Nanobody substitutions at the surface of an acylphosphatase

A phenylalanine on a helix is the only aromatic residue in the site examined here, a patch of helices and loops on the acylphosphatase from Candidatus Kaiserbacteria. Every structure and every judgment of binding below comes from computation, and none from experiment.

Target sequence: MLTELHAVISGKVQGVGYRDFVRANAEELGLKGWVKNKSDDTVEILAQGYPEKLRAFSELLQEGSVLAKVSGVATEFRTPKILYDDFSVKA

Starting nanobody (VHH): QVQLQESGGGLVQAGGSLRLSCAASGGIIIVTNMAWFRQAPGKAREFAAGINRSGDYIDYEDSVKGRFTISRDNAKNTMYLQMNSLKPEDTAVYYCAAEIYVYNPSTGRWVIRNYWGKGTQVTVSS

Backbone model:
């Protein structure tokens, strides 16, 4: 069943290639949605796909890029209300 | 196929110096960000130093700043860690980590992944 993951990533996660790492892995997994930097220095992600793919994706979010220092990953799984057709990096 | 190979570890007295190297090889690759992590006995693996592809972003853990210098040679896909003024608390296994785009000719796509070396032991005696 198509599912939506909402995640907020804490730590040293902006300016370290994290959004590109997320986009590339989301595209490899066939996930749709977006990733963006937030003004509170976190990264916010919305990803849509099958639960197995989203579970693999959330493990990658915790790992992060090699320059990122992830201190927390807050996740919520929910039913999609709006379907995305790509995975984009929002500025 | 893609491998990171560390070298340069060993036993050294306090106050001494070592230079670690880490070379990436295998496949059709573009090596981007690289970092050194270290793991002391009984402790979690911790970031020590990192460098982006251009070398214009460098980050050091506070405990090594001023003593360690990270650098890279992109023509050789190799990263270095010059470690000076070594202390017994620097004793650890040092791991190379890299973000590497690997081309898959079967799909025509590039896939980015984190790669880790097997580690090299650094032992600093008092």
């Amino acid at each position: 069943m198509l599912t939506e993951l909402h995640a907020v990533i804490s730590g040293k996660v902006q300016g370290v290639g994290y959004r590109d790492f997320v986009r590339a892995n989301a595209e490899e997994l066939g996930l749709k949605g977006w990733v963006k930097n937030k003004s509170d220095d976190t990264v916010e992600i919305l990803a849509q796909g099958y639960p197995e793919k989203l579970r693999a994706f959330s493990e990658l979010l915790q790992e992060g890029s090699v320059l990122a220092k992830v201190s927390g990953v807050a996740t919520e799984f929910r039913t999609p209300k709006i379907l995305y057709d790509d995975f984009s990096v929002k500025a | 196929q893609v491998q990171l190979q560390e070298s340069g570890g060993g036993l050294v007295q306090a106050g001494g110096s070592l230079r670690l190297s880490c070379a990436a090889s295998g496949g059709i690759i573009i090596v981007t960000n690289m970092a050194w992590f270290r793991q002391a006995p009984g402790k979690a693996r911790e970031f020590a130093a990192g460098i982006n592809r251009s070398g214009d972003y460098i980050d050091y853990e506070d405990s090594v700043k001023g003593r360690f210098t990270i650098s890279r040679d992109n023509a050789k896909n190799t990263m270095y860690l010059q470690m000076n003024s070594l202390k017994p608390e620097d004793t650890a296994v040092y791991y190379c980590a890299a973000e590497i785009y690997v081309y898959n000719p079967s799909t025509g796509r590039w896939v980015i992944r984190n790669y880790w070396g097997k580690g090299t032991q650094v032992t600093v005696s008092s």

Residues are numbered sequentially along each chain, and all substitutions are in the nanobody. In the starting model, CDR3 lies against target Ala24, Glu28 and the stretch from Glu63 to Val66. CDR1 and CDR2 meet target Leu67, and CDR2 also reaches target Lys12 and Lys69. Each mutant is made from and compared with the incumbent, the best design so far.

1. Serine in place of Tyr101, in CDR3, leaves predicted binding about the same. The tyrosine only grazes target Arg23, and the serine makes no lasting contact, so the ring seems to contribute little in this setting. The starting design remains the incumbent.

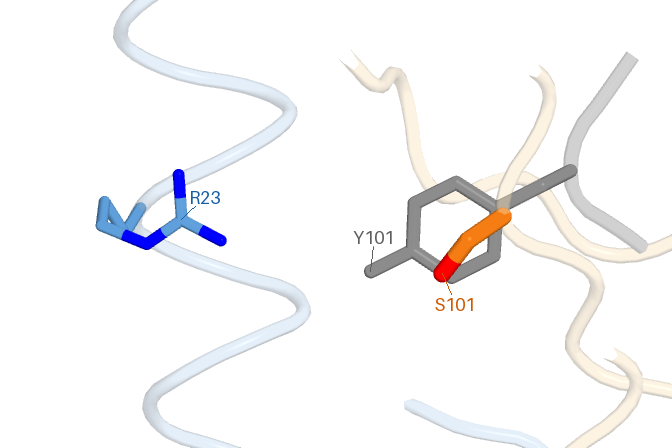
Serine (orange) in place of Tyr101 (gray) is shown with target Arg23 (blue). In every panel, a dashed line is a polar contact in that particular model; the text follows the consensus of the predictions, so the two can differ.

2. Phenylalanine in place of Tyr57, in CDR2, is predicted to bind about equally well and is not kept. Removing the hydroxyl ends a hydrogen bond to target Lys12, while the ring stays on target Leu67 and adds Val16. The extra nonpolar contact may offset the lost bond.

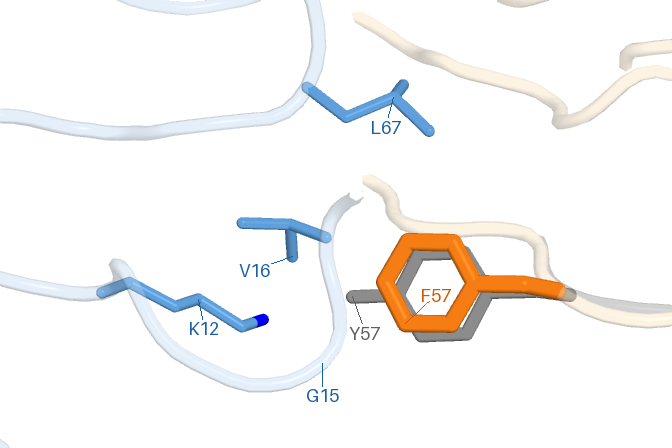
Phenylalanine in place of Tyr57 is shown with target Lys12, Val16 and Leu67.

3. With isoleucine in place of Asn114, in CDR3, predicted binding is essentially unchanged. Asparagine hydrogen-bonds to target Glu63 and the Gly64 backbone, whereas isoleucine lies against target Phe21 and Val66. Nanobody Asn33 and Glu99 gain hydrogen bonds to the target's Val16 backbone and Ser65, respectively. Gains and losses appear to balance, and the incumbent stands.

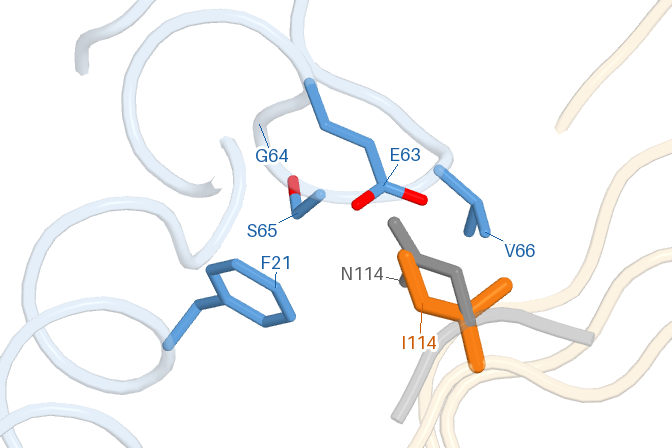
Isoleucine in place of Asn114 is shown with target Phe21 and Glu63 through Val66.

4. Serine in place of Asn52, in CDR2, gives neither a better nor a poorer predicted binder. Both polar side chains merely brush target Leu67, consistent with a peripheral position. Asn52 stays.

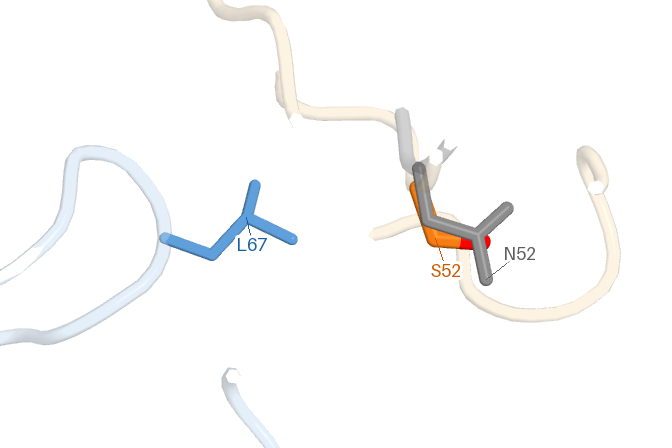
Serine in place of Asn52 is shown with target Leu67.

5. Serine in place of Asn114 is predicted to diminish binding and is dropped. The mutant cannot be placed reliably on the target, so its contacts are unknown. Serine may be too short to reproduce the hydrogen bonds of asparagine and too small to offer the nonpolar surface of isoleucine.

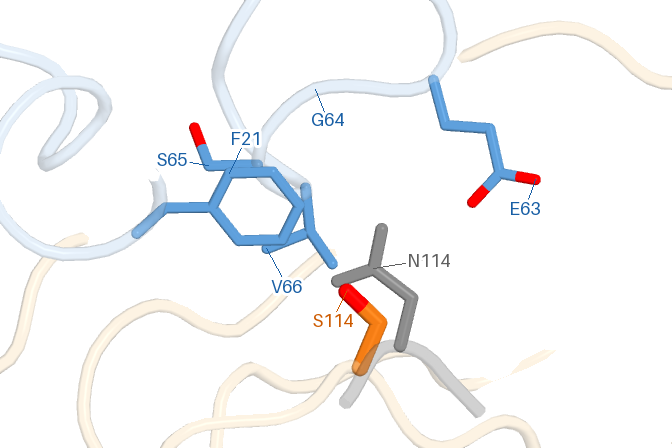
Serine in place of Asn114 is shown with target Phe21 and Glu63 through Val66.

6. Glycine in place of Asn33, in CDR1, is predicted to boost binding greatly, and this mutant becomes the incumbent. Asparagine rests on target Leu67, while glycine only skims Val66 and Leu67. Nanobody Ile112 now reaches target Phe21, although nanobody Tyr57 and Glu99 lose their hydrogen bonds to target Lys12 and the Val66 backbone. Removing a polar side chain may let the target's hydrophobic loop settle more comfortably against the nanobody.

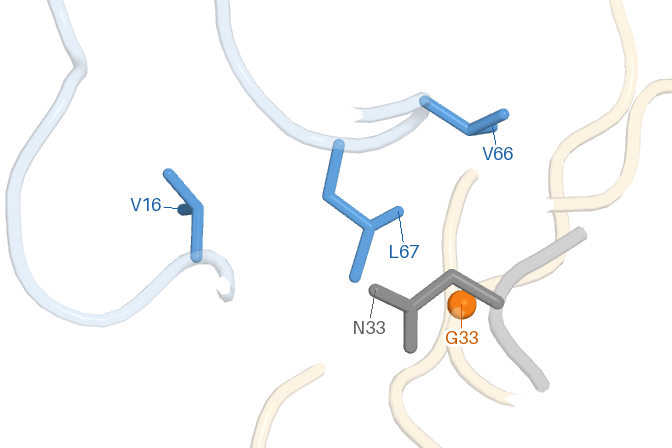
Glycine in place of Asn33 is shown with target Val16, Val66 and Leu67.

7. A mutant with lysine in place of Gly33 and tryptophan in place of Arg113, in CDR3, is a far poorer predicted binder and is discarded. Its modelled placement is too uncertain to interpret. Lysine could crowd the target loop, and tryptophan cannot replace the arginine's salt bridge to target Glu28, but the two effects cannot be separated.

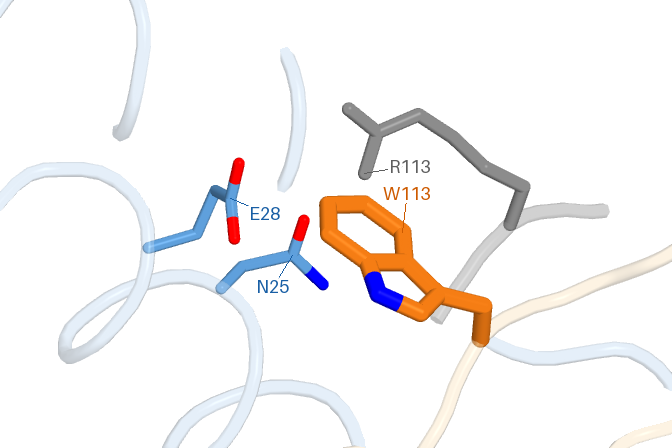
Tryptophan in place of Arg113 is shown with target Asn25 and Glu28.

8. Arginine in place of Ala98, at the base of CDR3, is predicted to diminish binding sharply, so alanine stays. Either residue has only glancing contact with target Val66, and nanobody Tyr57 even regains its hydrogen bond to target Lys12. The contacts do not explain the loss, though a long, charged side chain might disturb the shape of CDR3.

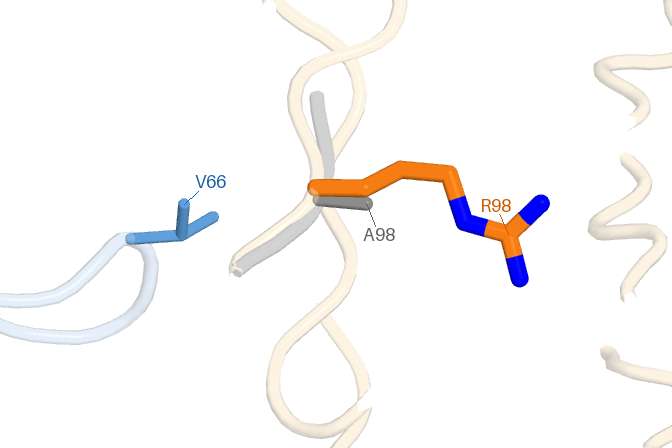
Arginine in place of Ala98 is shown with target Val66.

9. With phenylalanine in place of Tyr57 and arginine in place of Tyr101, the nanobody is predicted to bind worse. The ring at 57 still covers target Val16 and Leu67. Tyr101, however, lies on target Ala24 in the incumbent, and arginine finds no stable partner. Other packing shifts toward target Val66 and Asp20 and away from Ser65 and Glu28. Phenylalanine was neutral earlier, which casts suspicion on the arginine, but that comparison predates Gly33. Neither substitution is kept.

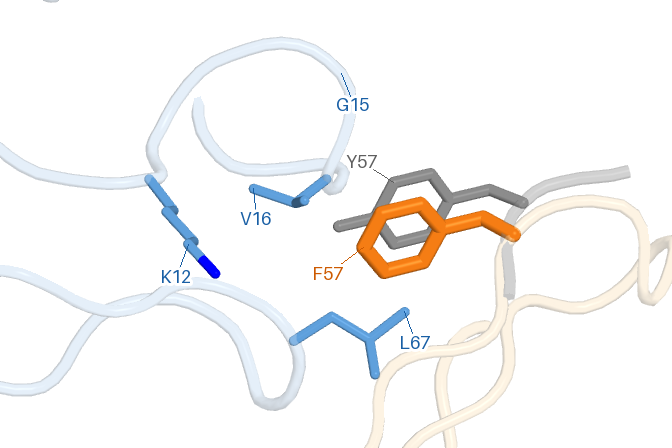
Phenylalanine in place of Tyr57 is shown with target Lys12, Gly15, Val16 and Leu67.

10. Glycine in place of Tyr57 yields a poorer predicted binder and is set aside. Contact with target Val16 and Leu67 disappears along with the side chain. Since phenylalanine alone was tolerated in the starting design, the ring probably matters more than the hydroxyl.

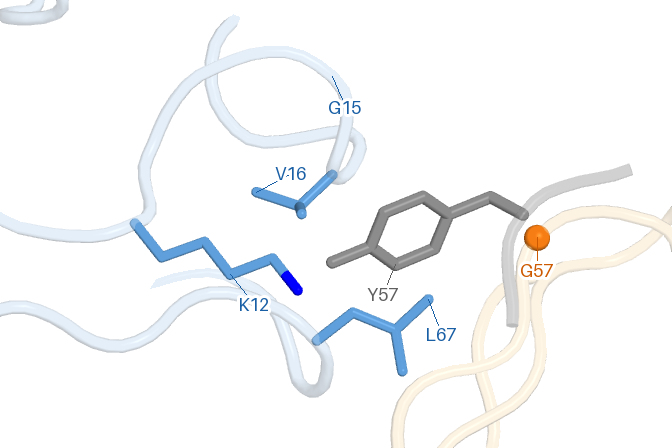
Glycine in place of Tyr57 is shown with target Lys12, Val16 and Leu67.

11. Serine in place of Gly33, together with lysine in place of Tyr101, is predicted to diminish binding. Serine presses on target Leu67, and lysine gives up the tyrosine's contact with target Ala24. Nanobody Ile112 leaves target Phe21 while nanobody Tyr57 bonds again to target Lys12, a partial return to the starting arrangement. Either substitution could be responsible, and the incumbent is unchanged.

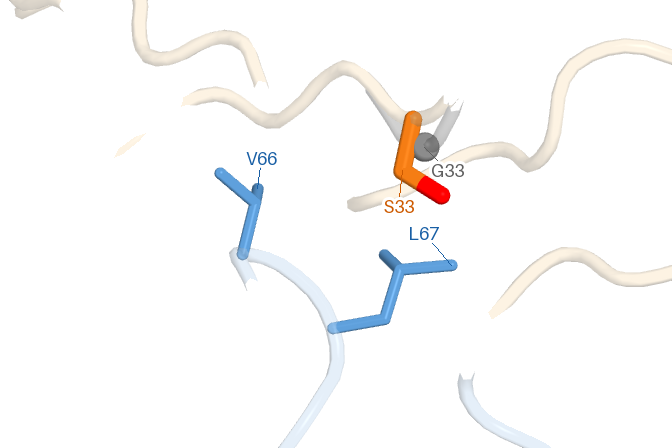
Serine in place of Gly33 is shown with target Val66 and Leu67.

12. The mutant with tyrosine in place of Asp59, in CDR2, is predicted to bind worse and is not retained. Aspartate forms salt bridges with target Lys12 and Lys69, whereas tyrosine simply leans on Lys12. Nanobody framework residue Phe47 also parts from target Lys69. New packing between nanobody Ala97 and target Val66 apparently cannot make up for the lost charge pairing.

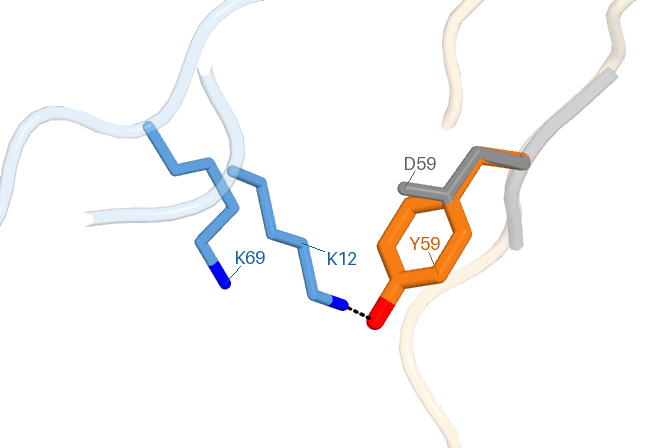
Tyrosine in place of Asp59 is shown with target Lys12 and Lys69.

13. Serine in place of Arg113 makes a poorer predicted binder, so arginine remains. The salt bridge to target Glu28 is lost, and serine forms no persistent contact. Engaging this acidic helix residue probably takes both length and positive charge.

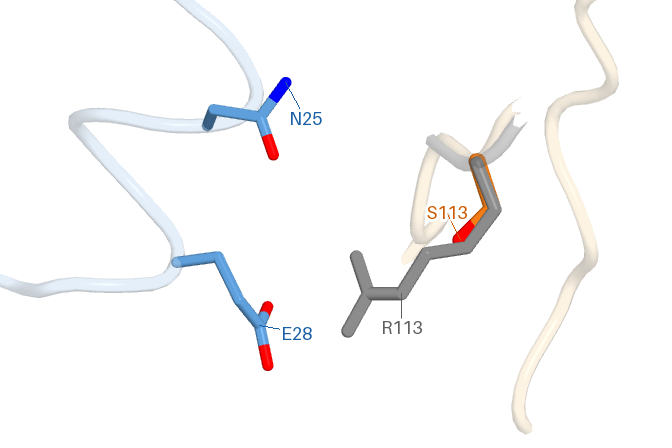
Serine in place of Arg113 is shown with target Asn25 and Glu28.

14. Asparagine in place of Asp59 is predicted to diminish binding greatly and is rejected. A hydrogen bond to target Lys12 replaces the salt bridges to Lys12 and Lys69, and nanobody Ala97 again meets target Val66. Because asparagine is close to aspartate in size but neutral, the result points to negative charge as the important property here.

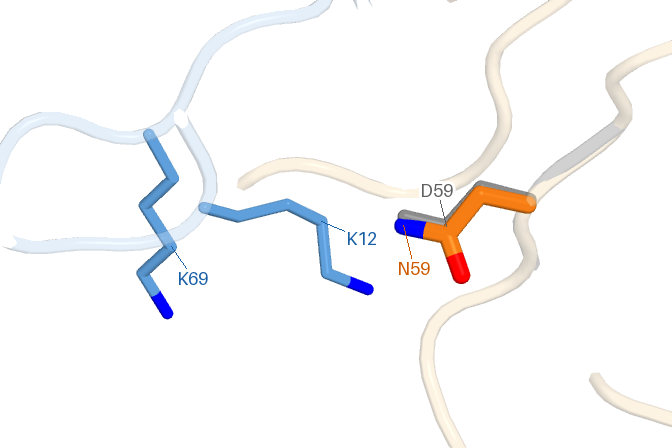
Asparagine in place of Asp59 is shown with target Lys12 and Lys69.

15. With serine in place of Val111 and leucine in place of Ile112, both in CDR3, the mutant is predicted to bind better and becomes the incumbent. Serine largely gives up the valine's contact with target Glu28. Leucine keeps the packing on target Phe21 and Ala24, and its backbone gains a hydrogen bond to target Asn25. Nanobody Tyr101 and Arg113 add hydrogen bonds to target Arg23 and Asn25, respectively. CDR3 seems to fit the helix better, though the credit belongs to the pair.

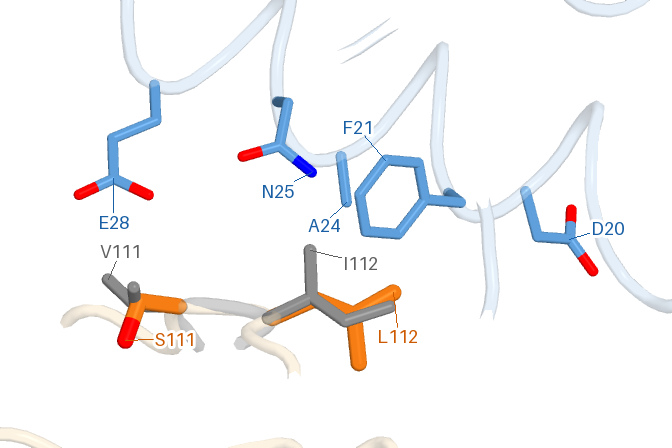
Serine in place of Val111 and leucine in place of Ile112 are shown with target Phe21, Ala24, Asn25 and Glu28.

16. Phenylalanine in place of Ile51, in CDR2, combined with methionine in place of Ala97, in CDR3, gives a much poorer predicted binder. Position 51 stays at the fringe of target Leu67, while methionine makes fuller contact with target Val66. Nanobody Asn114 loses its hydrogen bond to target Glu63 and its contact with Val66, resting instead on Phe21 and Glu63, and nanobody Trp116 bonds to that glutamate. Added bulk at either position may distort the fit, and both substitutions are dropped.

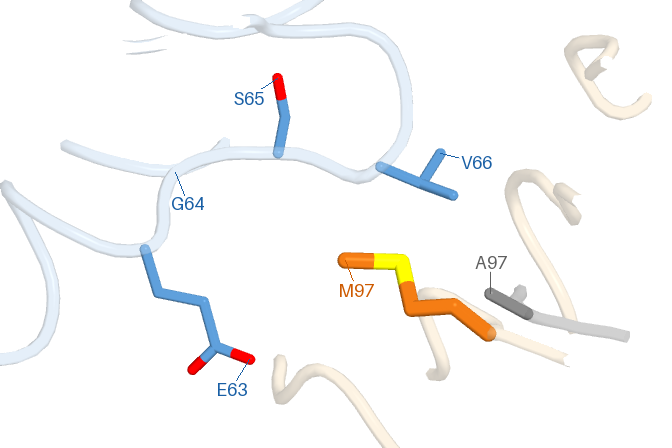
Methionine in place of Ala97 is shown with target Glu63 through Val66.

17. Threonine in place of Glu99, in CDR3, is predicted to boost binding and is carried forward. In the incumbent, glutamate lies against target Ser65 and Val66 and hydrogen-bonds to the Val66 backbone. Threonine keeps that bond and the Ser65 contact. Nanobody Leu112 gains target Asp20, while nanobody Tyr57 leaves target Leu67 and nanobody Arg113 loses its bond to target Asn25. These contacts do not clearly explain the gain, but a compact, neutral side chain may cost less to bury against an uncharged loop segment.

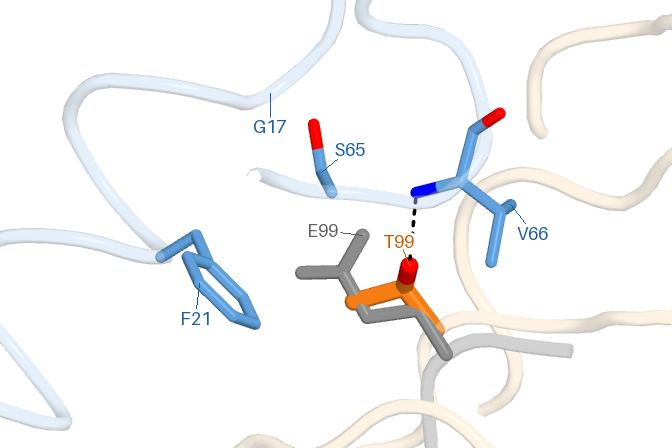
Threonine in place of Glu99 is shown with target Phe21, Ser65 and Val66.

The best design overall is mutant 17, which carries glycine in place of Asn33, threonine in place of Glu99, serine in place of Val111 and leucine in place of Ile112. It is predicted to bind far better than the starting nanobody, and its interface is modelled with confidence.

Final nanobody: QVQLQESGGGLVQAGGSLRLSCAASGGIIIVTGMAWFRQAPGKAREFAAGINRSGDYIDYEDSVKGRFTISRDNAKNTMYLQMNSLKPEDTAVYYCAATIYVYNPSTGRWSLRNYWGKGTQVTVSS

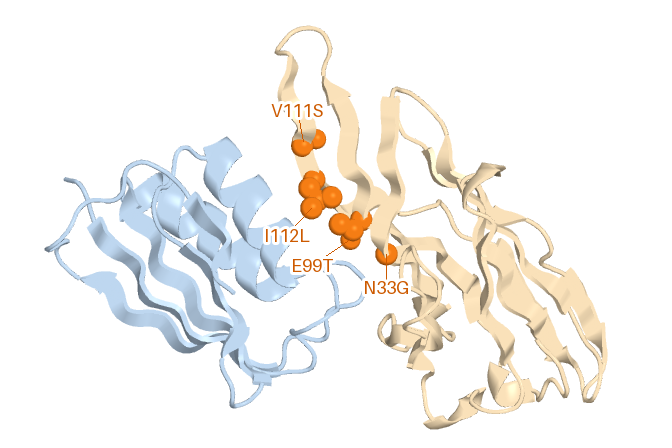
The final complex is shown with the target in pale blue, the nanobody in pale orange and the side chains that differ from the start as orange spheres.

The predictions favor a binder that matches the charges of this site and covers its nonpolar residues. Nanobody position 59 calls for a negative charge, with aspartate pairing with target Lys12 and Lys69 while framework Phe47 rests on the latter. Position 113 suits a long, positive side chain facing target Glu28. An aromatic ring at 57 covers target Val16, and leucine at 112, introduced with serine at 111, lies along target Asp20, Phe21 and Ala24. Nanobody Tyr101, dispensable at the start, ends up bonded to target Arg23.

Around the target loop bearing Val66 and Leu67, the predictions favor small residues: glycine at nanobody position 33, the largest single gain, and threonine at 99. Position 114 accepts either the hydrogen bonding of asparagine or the packing of isoleucine. The predictions argue against neutralizing Asp59, removing the ring at 57, shortening 113 or 114 to serine, and placing arginine at 98. On the weaker evidence of paired substitutions, they also discourage restoring a side chain at 33, putting a positive charge at 101, and adding bulk at 51 and 97.